Scientist: The target is a Rid family hydrolase: MKEGPHIWVSGTVAVGEDGQPFAPGDMEAQTRRCLEIIEAALKKLGADMRHVRRTRVFVTDMSAEAQAAFARAHSAVFGDCPPASALYGISALAGPDFLVEVEADAYLAADA

The starting binder is: GNSADYDVELIARGDRVYARVIDKESGEVWEKSEPVGISNGEIEVDLDVGDGYVVRMFAMPNPNDPDYYSVDVNIYHKDENTAEIQTFRVKKQ

In silico complex, binder last:
């Protein structure tokens, strides 16, 4: 959804091209998949990941191992252009094979 | 704001690394007493800083500059089950 320079990407889970959960049980792979889907949505609107200003991330596992897996995916994308980010541990997502859901807010200035 | 109120240091000692987080506002330093190993080019450190917080640091090679790590610092609050994430570029030493 875009309104002026503001773009809101709703909660994105790691859905494969076949409509099934992508890489069940793999936090890093699912995070990368969420970010790929978000990037594709942003590109359709003339933006890219560098325009993301905030992410909110909901995970079913807040263990050190899960946070490390998330960080590997997150830093690969945002290491040079980090948004304001927070991670929230929750009990469940849309299905048992989803580990992570990402919301993204972006800003695309007209003159940039 | 205080979203980037920390400094991060990664200091090589042989094949191990000392890792520190410095709170710029208070001057407080969080670090391990012993160096940590590097696993697959990555560094992971947990620092229990009291009051229900754990500072988790995940350093990995920066994809755009091989002289730097990209370092995620997760300020994990155990009681809320939430973490604020700050990301740094830290030069390899």
């Amino acid at each position: 959804m875009k309104e002026g320079p503001h773009i809101w990407v709703s909660g994105t889970v790691a859905v494969g091209e076949d409509g099934q959960p992508f890489a069940p049980g793999d936090m890093e792979a699912q995070t990368r998949r969420c970010l790929e889907i978000i990037e594709a949505a942003l590109k359709k609107l003339g933006a890219d990941m560098r325009h993301v200003r905030r992410t909110r991330v909901f995970v079913t596992d807040m263990s050190a191992e899960a946070q490390a897996a998330f960080a590997r995916a997150h830093s690969a994308v945002f290491g040079d252009c980090p948004p304001a980010s927070a991670l929230y541990g929750i009990s469940a997502l849309a299905g048992p094979d989803f580990l992570v859901e990402v919301e993204a807010d972006a800003y695309l200035a007209a003159d940039a | 704001g205080n979203s980037a109120d920390y400094d991060v240091e990664l200091i090589a000692r042989g094949d191990r690394v000392y890792a520190r987080v410095i709170d710029k506002e208070s001057g407080e330093v969080w670090e391990k007493s012993e160096p940590v190993g590097i696993s697959n080019g990555e560094i992971e450190v947990d620092l229990d800083v009291g009051d229900g917080y754990v500072v988790r640091m995940f350093a990995m090679p920066n994809p755009n500059d091989p002289d730097y790590y990209s370092v995620d610092v997760n300020i994990y609050h155990k009681d809320e089950n939430t973490a604020e994430i700050q990301t740094f570029r830290v030069k390899k030493q």

All structures and binding effects here are computed, not measured.

True or false: Y6F, L47M and D79V would cost the binder some binding.

Colleague: False; it gains predicted binding and becomes the incumbent, the base for new mutants until one beats it. None of these positions steadily touches the target before or after, and binder R56 and D72 lose hydrogen bonds, so the contacts don't explain the gain.

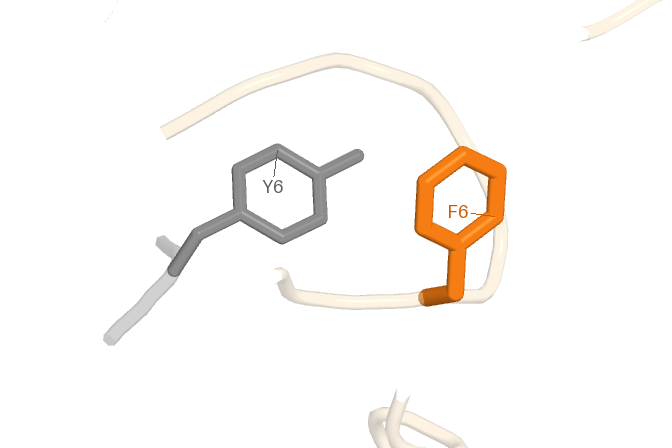
Y6F, old side chain gray and new orange; target residues, otherwise blue, are too distant to appear. The close-ups each come from a single predicted structure, whose polar contacts are dashed; the text goes by what most predictions agree on, which may be fewer bonds.

Scientist: Do N40S and N62D improve binding, or are they a liability?

Colleague: A predicted liability. Binder position 40 stops grazing target R72, while target D80 loses its hydrogen bond from binder N62 and its salt bridge with binder R89. The new aspartate probably repels D80.

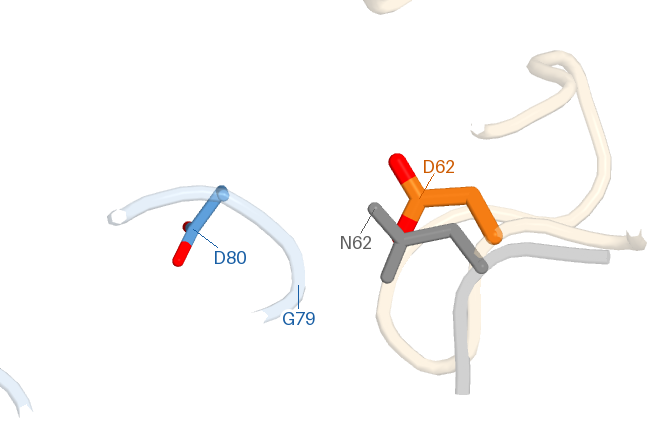
N62D beside target G79 and D80.

Scientist: Your verdict on M60W with N81Q: tighter, looser or the same?

Colleague: Looser, as modelled. Tryptophan keeps methionine's contacts with target A71, R72 and S75, but binder P63 leaves target A76, perhaps displaced by the bulk. Glutamine keeps the backbone hydrogen bond to target G89 but no longer rests against it.

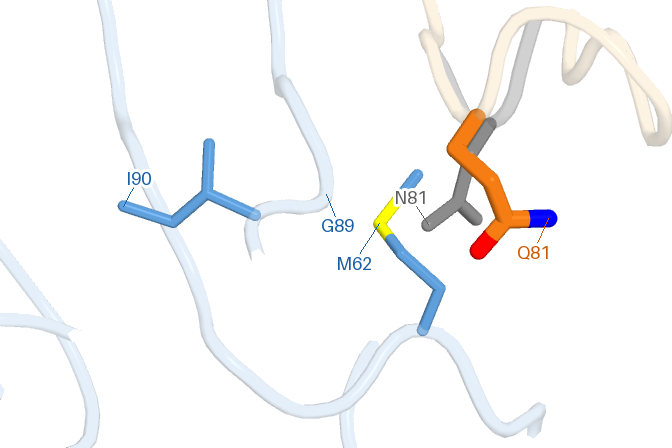
N81Q beside target M62, G89 and I90.

Scientist: Is N62Q with N81T predicted to improve on the incumbent?

Colleague: No, a large step backward. Binder N62 hydrogen-bonds to target D80, and binder N81 pairs with target G89. The mutant has no reliable placement, so what replaces those contacts is unknown.

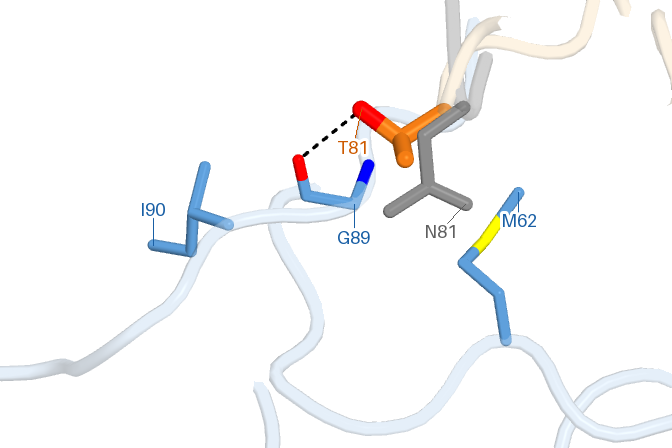
N81T near target M62, G89 and I90.

Scientist: True or false: A83Q and I85D would cost binding.

Colleague: True, the predicted loss is large, with no trustworthy pose. Both original residues pair backbones with a target strand, and binder I85 nestles against target F70 and L87. Burying a charge in that greasy patch is probably costly.

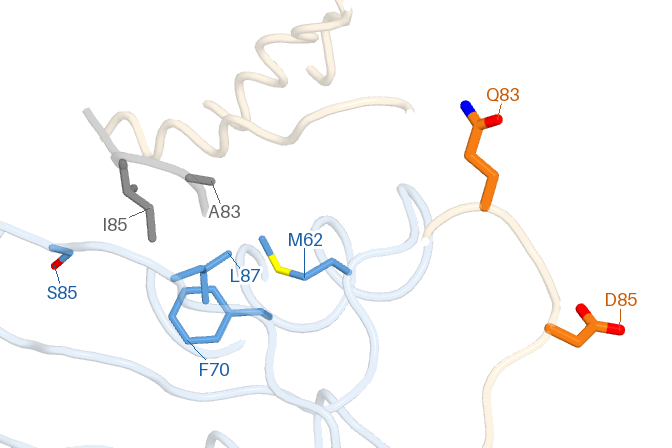
I85D and A83Q overlaid on the earlier pose, with target M62, F70, S85 and L87.

Scientist: Do F58D, N64M and A83P help or hurt?

Colleague: They hurt predicted binding badly, and the docking becomes uncertain. Aspartate removes the ring covering target Q67, A68 and A71, methionine cannot replicate asparagine's hydrogen bond to target D80, and proline lacks the backbone hydrogen used in strand pairing. Any could contribute.

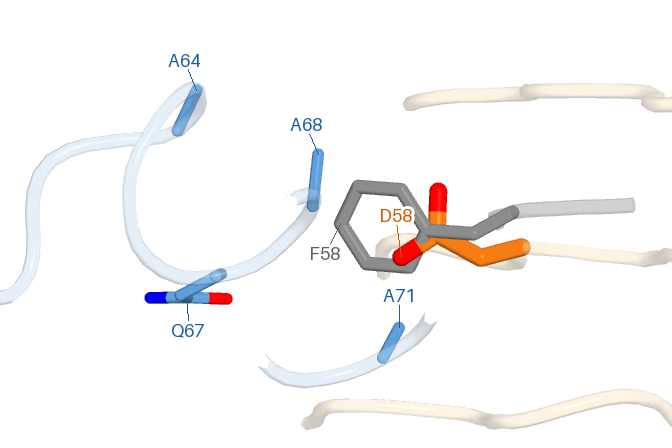
F58D overlaid on the earlier pose, with target A64, Q67, A68 and A71.

Scientist: Tighter, looser or the same with I43V and A83R?

Colleague: Much looser, by prediction, with no dependable placement. In the incumbent, binder I43 touches target A64 and binder A83 sits against target L87. Arginine may be too large for alanine's place.

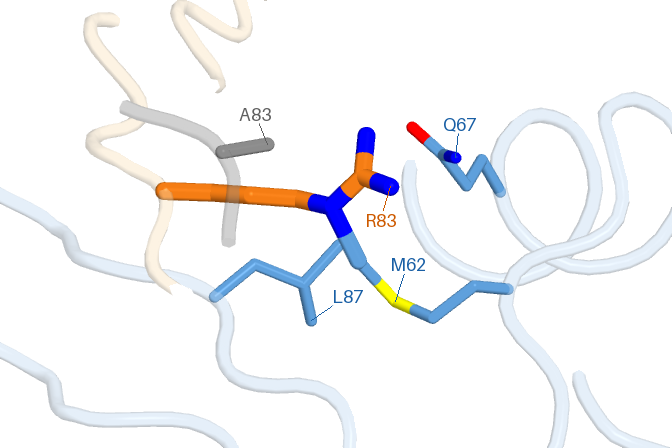
A83R near target M62, Q67 and L87.

Scientist: Would N40Y, R56Q and N81M beat the incumbent?

Colleague: No, they are predicted to fall far behind. The original residues respectively brush target R72, touch target A64, and meet target M62 and G89. Without a credible mutant pose, the cause stays unclear.

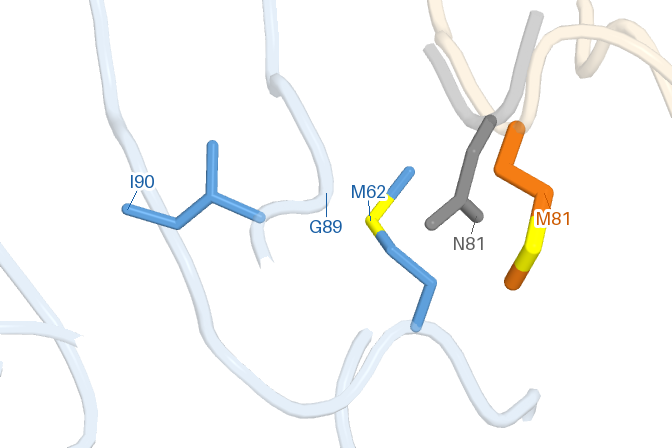
N81M overlaid on the earlier pose, with target M62, G89 and I90.

Scientist: True or false: R56K, F58H and I85L would weaken binding.

Colleague: True, sharply in the prediction, and no convincing complex emerges. Histidine offers the target helix a more polar ring, and leucine changes the shape facing target F70 and L87. Similar side chains may not be interchangeable here.

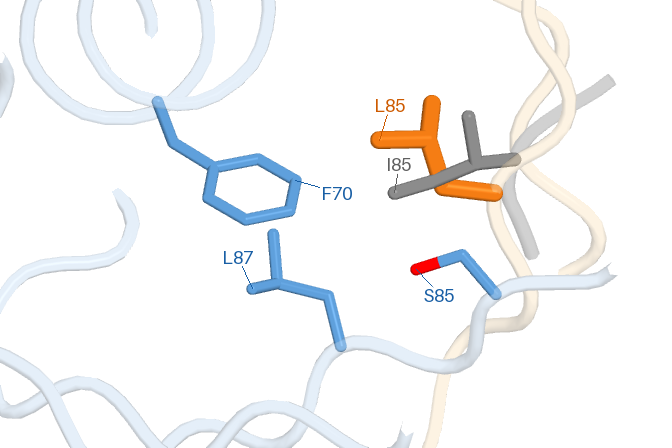
I85L near target F70, S85 and L87.

Scientist: Are F58Y, M60V and N81D an asset or a liability?

Colleague: A large predicted liability. Tyrosine preserves the ring's contacts, but valine loses target A71 and only skims R72 and S75, possibly for lack of reach. Aspartate keeps the backbone bond to target G89 while losing the packing there.

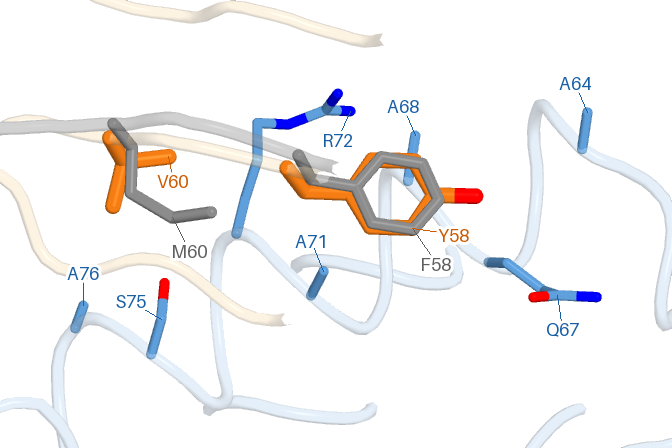
F58Y and M60V facing target Q67, A68, A71, R72 and S75.

Scientist: What is the verdict on I43M, R56L and I85F?

Colleague: Far looser, as computed. Binder positions 43 and 56 both release target A64. Phenylalanine adds contacts with target H74 and A86, yet binder A83 stops packing against target L87, so the ring may disturb the strand's fit.

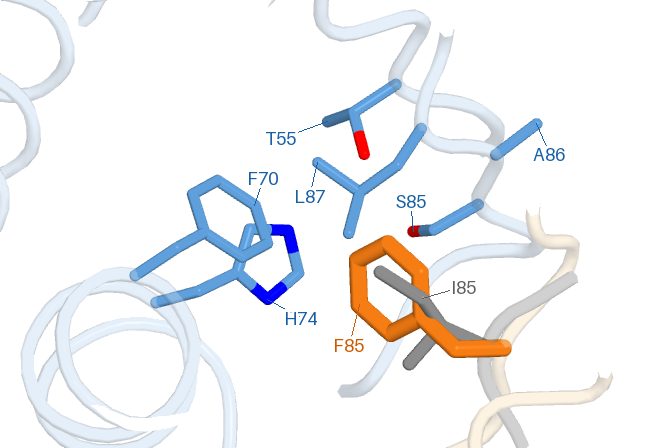
I85F among target F70, H74, S85, A86 and L87.

Scientist: Is the mutant with N40Y, F58S and S70Y an improvement?

Colleague: No, a major predicted setback. Binder Y70 gains packing and a hydrogen bond to target D80, but binder S58 scarcely reaches the helix, and binder M60 loses target A71 and S75. The new bond apparently cannot offset the lost hydrophobic cover.

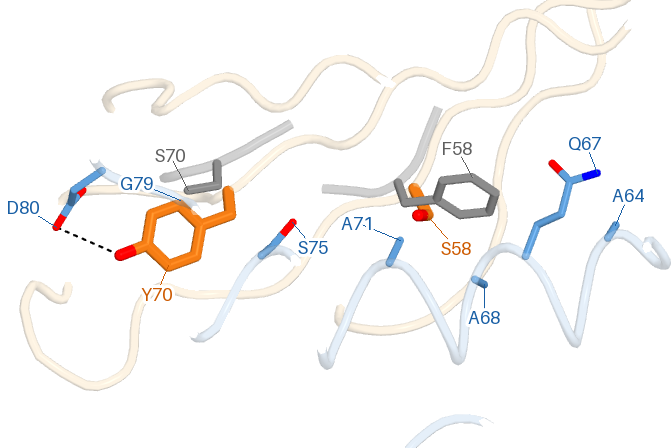
S70Y and F58S with target A68, A71, S75, G79 and D80.

Scientist: True or false: I43V, F58M and R89L would sacrifice some binding.

Colleague: True, predicted binding drops. Valine loses target A64, and methionine holds target A68 and A71 but misses Q67. Uncharged leucine forfeits arginine's salt bridge to target D80.

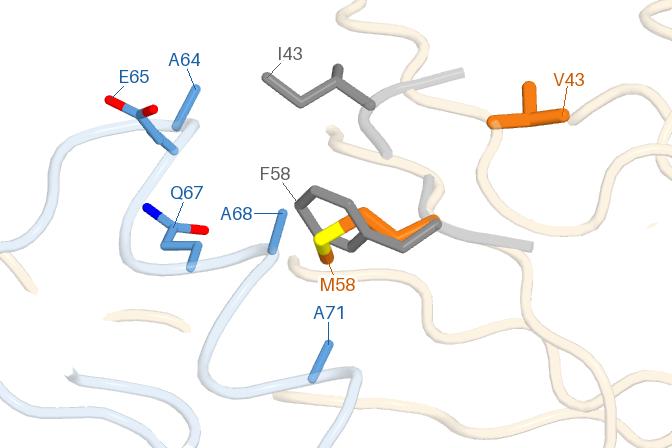
F58M and I43V beside target A64, Q67, A68 and A71.

Scientist: Do F58L and N64R strengthen binding or undermine it?

Colleague: They undermine it in the model. Leucine trades target Q67 for R72, and arginine turns a hydrogen bond with target D80 into a salt bridge. Losing the broad aromatic face may outweigh that charge pairing.

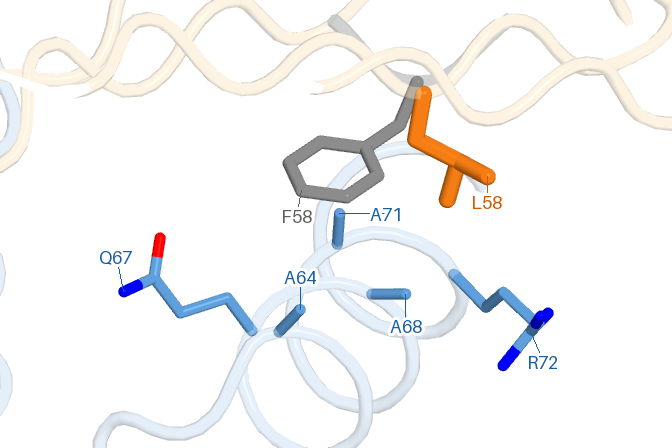
F58L beside target Q67, A68, A71 and R72.

Scientist: And G41R with F58L: tighter, looser or unchanged?

Colleague: Much looser, by prediction. Binder G41's backbone bond to target R72 disappears, leucine again misses target Q67, and binder M60 and P63 shed helix contacts. Since F58L fares less badly alongside N64R, the loop may need glycine's flexibility.

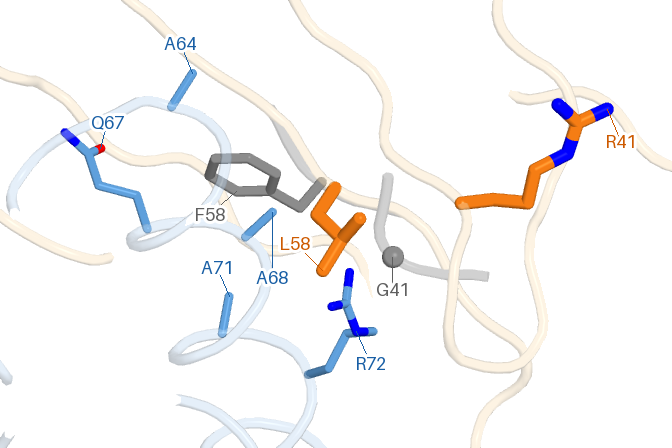
F58L and G41R with target Q67, A68, A71 and R72.

Scientist: Are R56L, D72N and R89T expected to outdo the incumbent?

Colleague: No, a step backward. Leucine loses target A64. Asparagine hydrogen-bonds to target S75 and threonine to the backbone of target G79, but these may not repay the lost salt bridge to target D80.

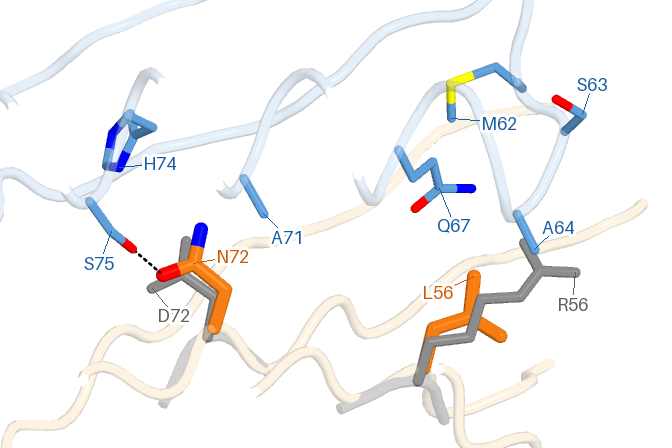
D72N and R56L with target A64, Q67, A71, H74 and S75.

Scientist: True or false: S70A, D72A and R89G would cost binding.

Colleague: True, modelled binding falls. The shortened side chains give up close contact with target A71 and the salt bridge to target D80, which also loses its bond from binder N62. This surface seems to need reach and polar groups.

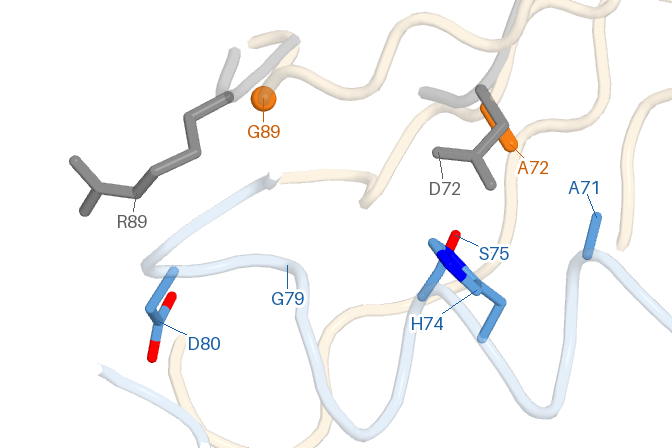
D72A and R89G with target A71, H74, S75, G79 and D80.

Scientist: Is I43P with R56K a benefit or a liability?

Colleague: A predicted liability. Both original residues lean on target A64; proline now only grazes it, and lysine shifts to target Q67. Uncovering that end of the helix is a plausible cause.

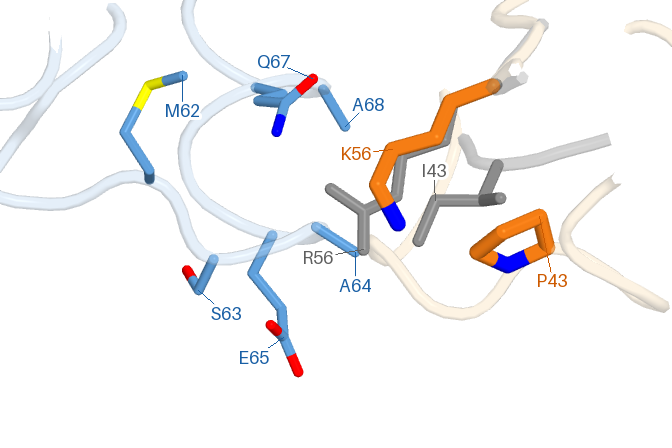
R56K and I43P near target M62, A64, Q67 and A68.

Scientist: Your verdict on A59G with M60I?

Colleague: Much tighter, as predicted, making this the new incumbent. Isoleucine keeps target R72 and exchanges A71 and S75 for A76. Binder S70 now settles against target S75, and binder D72 hydrogen-bonds to target H74, though some strand packing is lost. Binder position 59 has no steady contact either way. Glycine and the branched isoleucine may reseat the sheet on the helix, but neither is isolated.

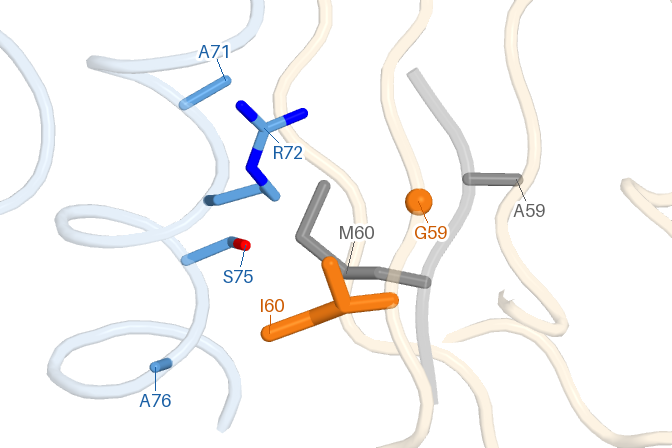
M60I and A59G with target A71, R72, S75 and A76.

Scientist: Which design is best overall?

Colleague: That one, with a confidently modelled interface and far better predicted binding than the start. It carries Y6F, L47M, A59G, M60I and D79V: GNSADFDVELIARGDRVYARVIDKESGEVWEKSEPVGISNGEIEVDMDVGDGYVVRMFGIPNPNDPDYYSVDVNIYHKVENTAEIQTFRVKKQ

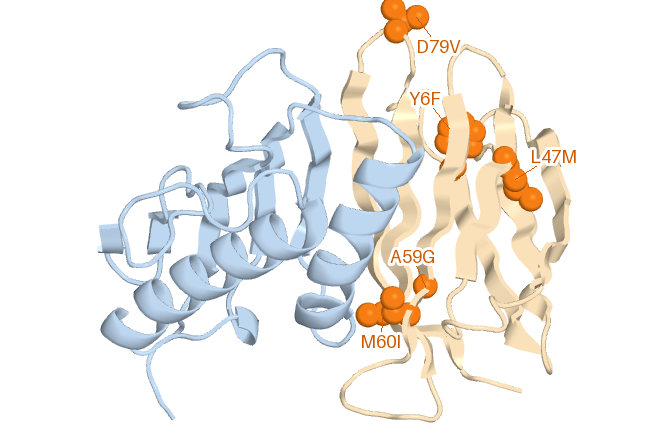
The final complex, target pale blue and binder pale orange, with changed side chains as orange spheres.

Scientist: What does this target want from a binder?

Colleague: The predictions favor backbone pairing of binder N81, A83 and I85 with target G89, L87 and S85, keeping position 83 small and isoleucine against target F70. Over the target helix, they favor binder F58's aromatic face and a branched, hydrophobic I60 alongside G59, with binder R56 covering target A64.

Around that core they prefer polar partners: binder N62, N64 and positively charged R89 for target D80, binder E42 for target R72, and binder D72 for target H74.

They disfavor acids at binder positions 62 and 85, bulk or proline at 83, and replacing F58 or R89. Because the replacements come in groups, each single-position preference remains an inference.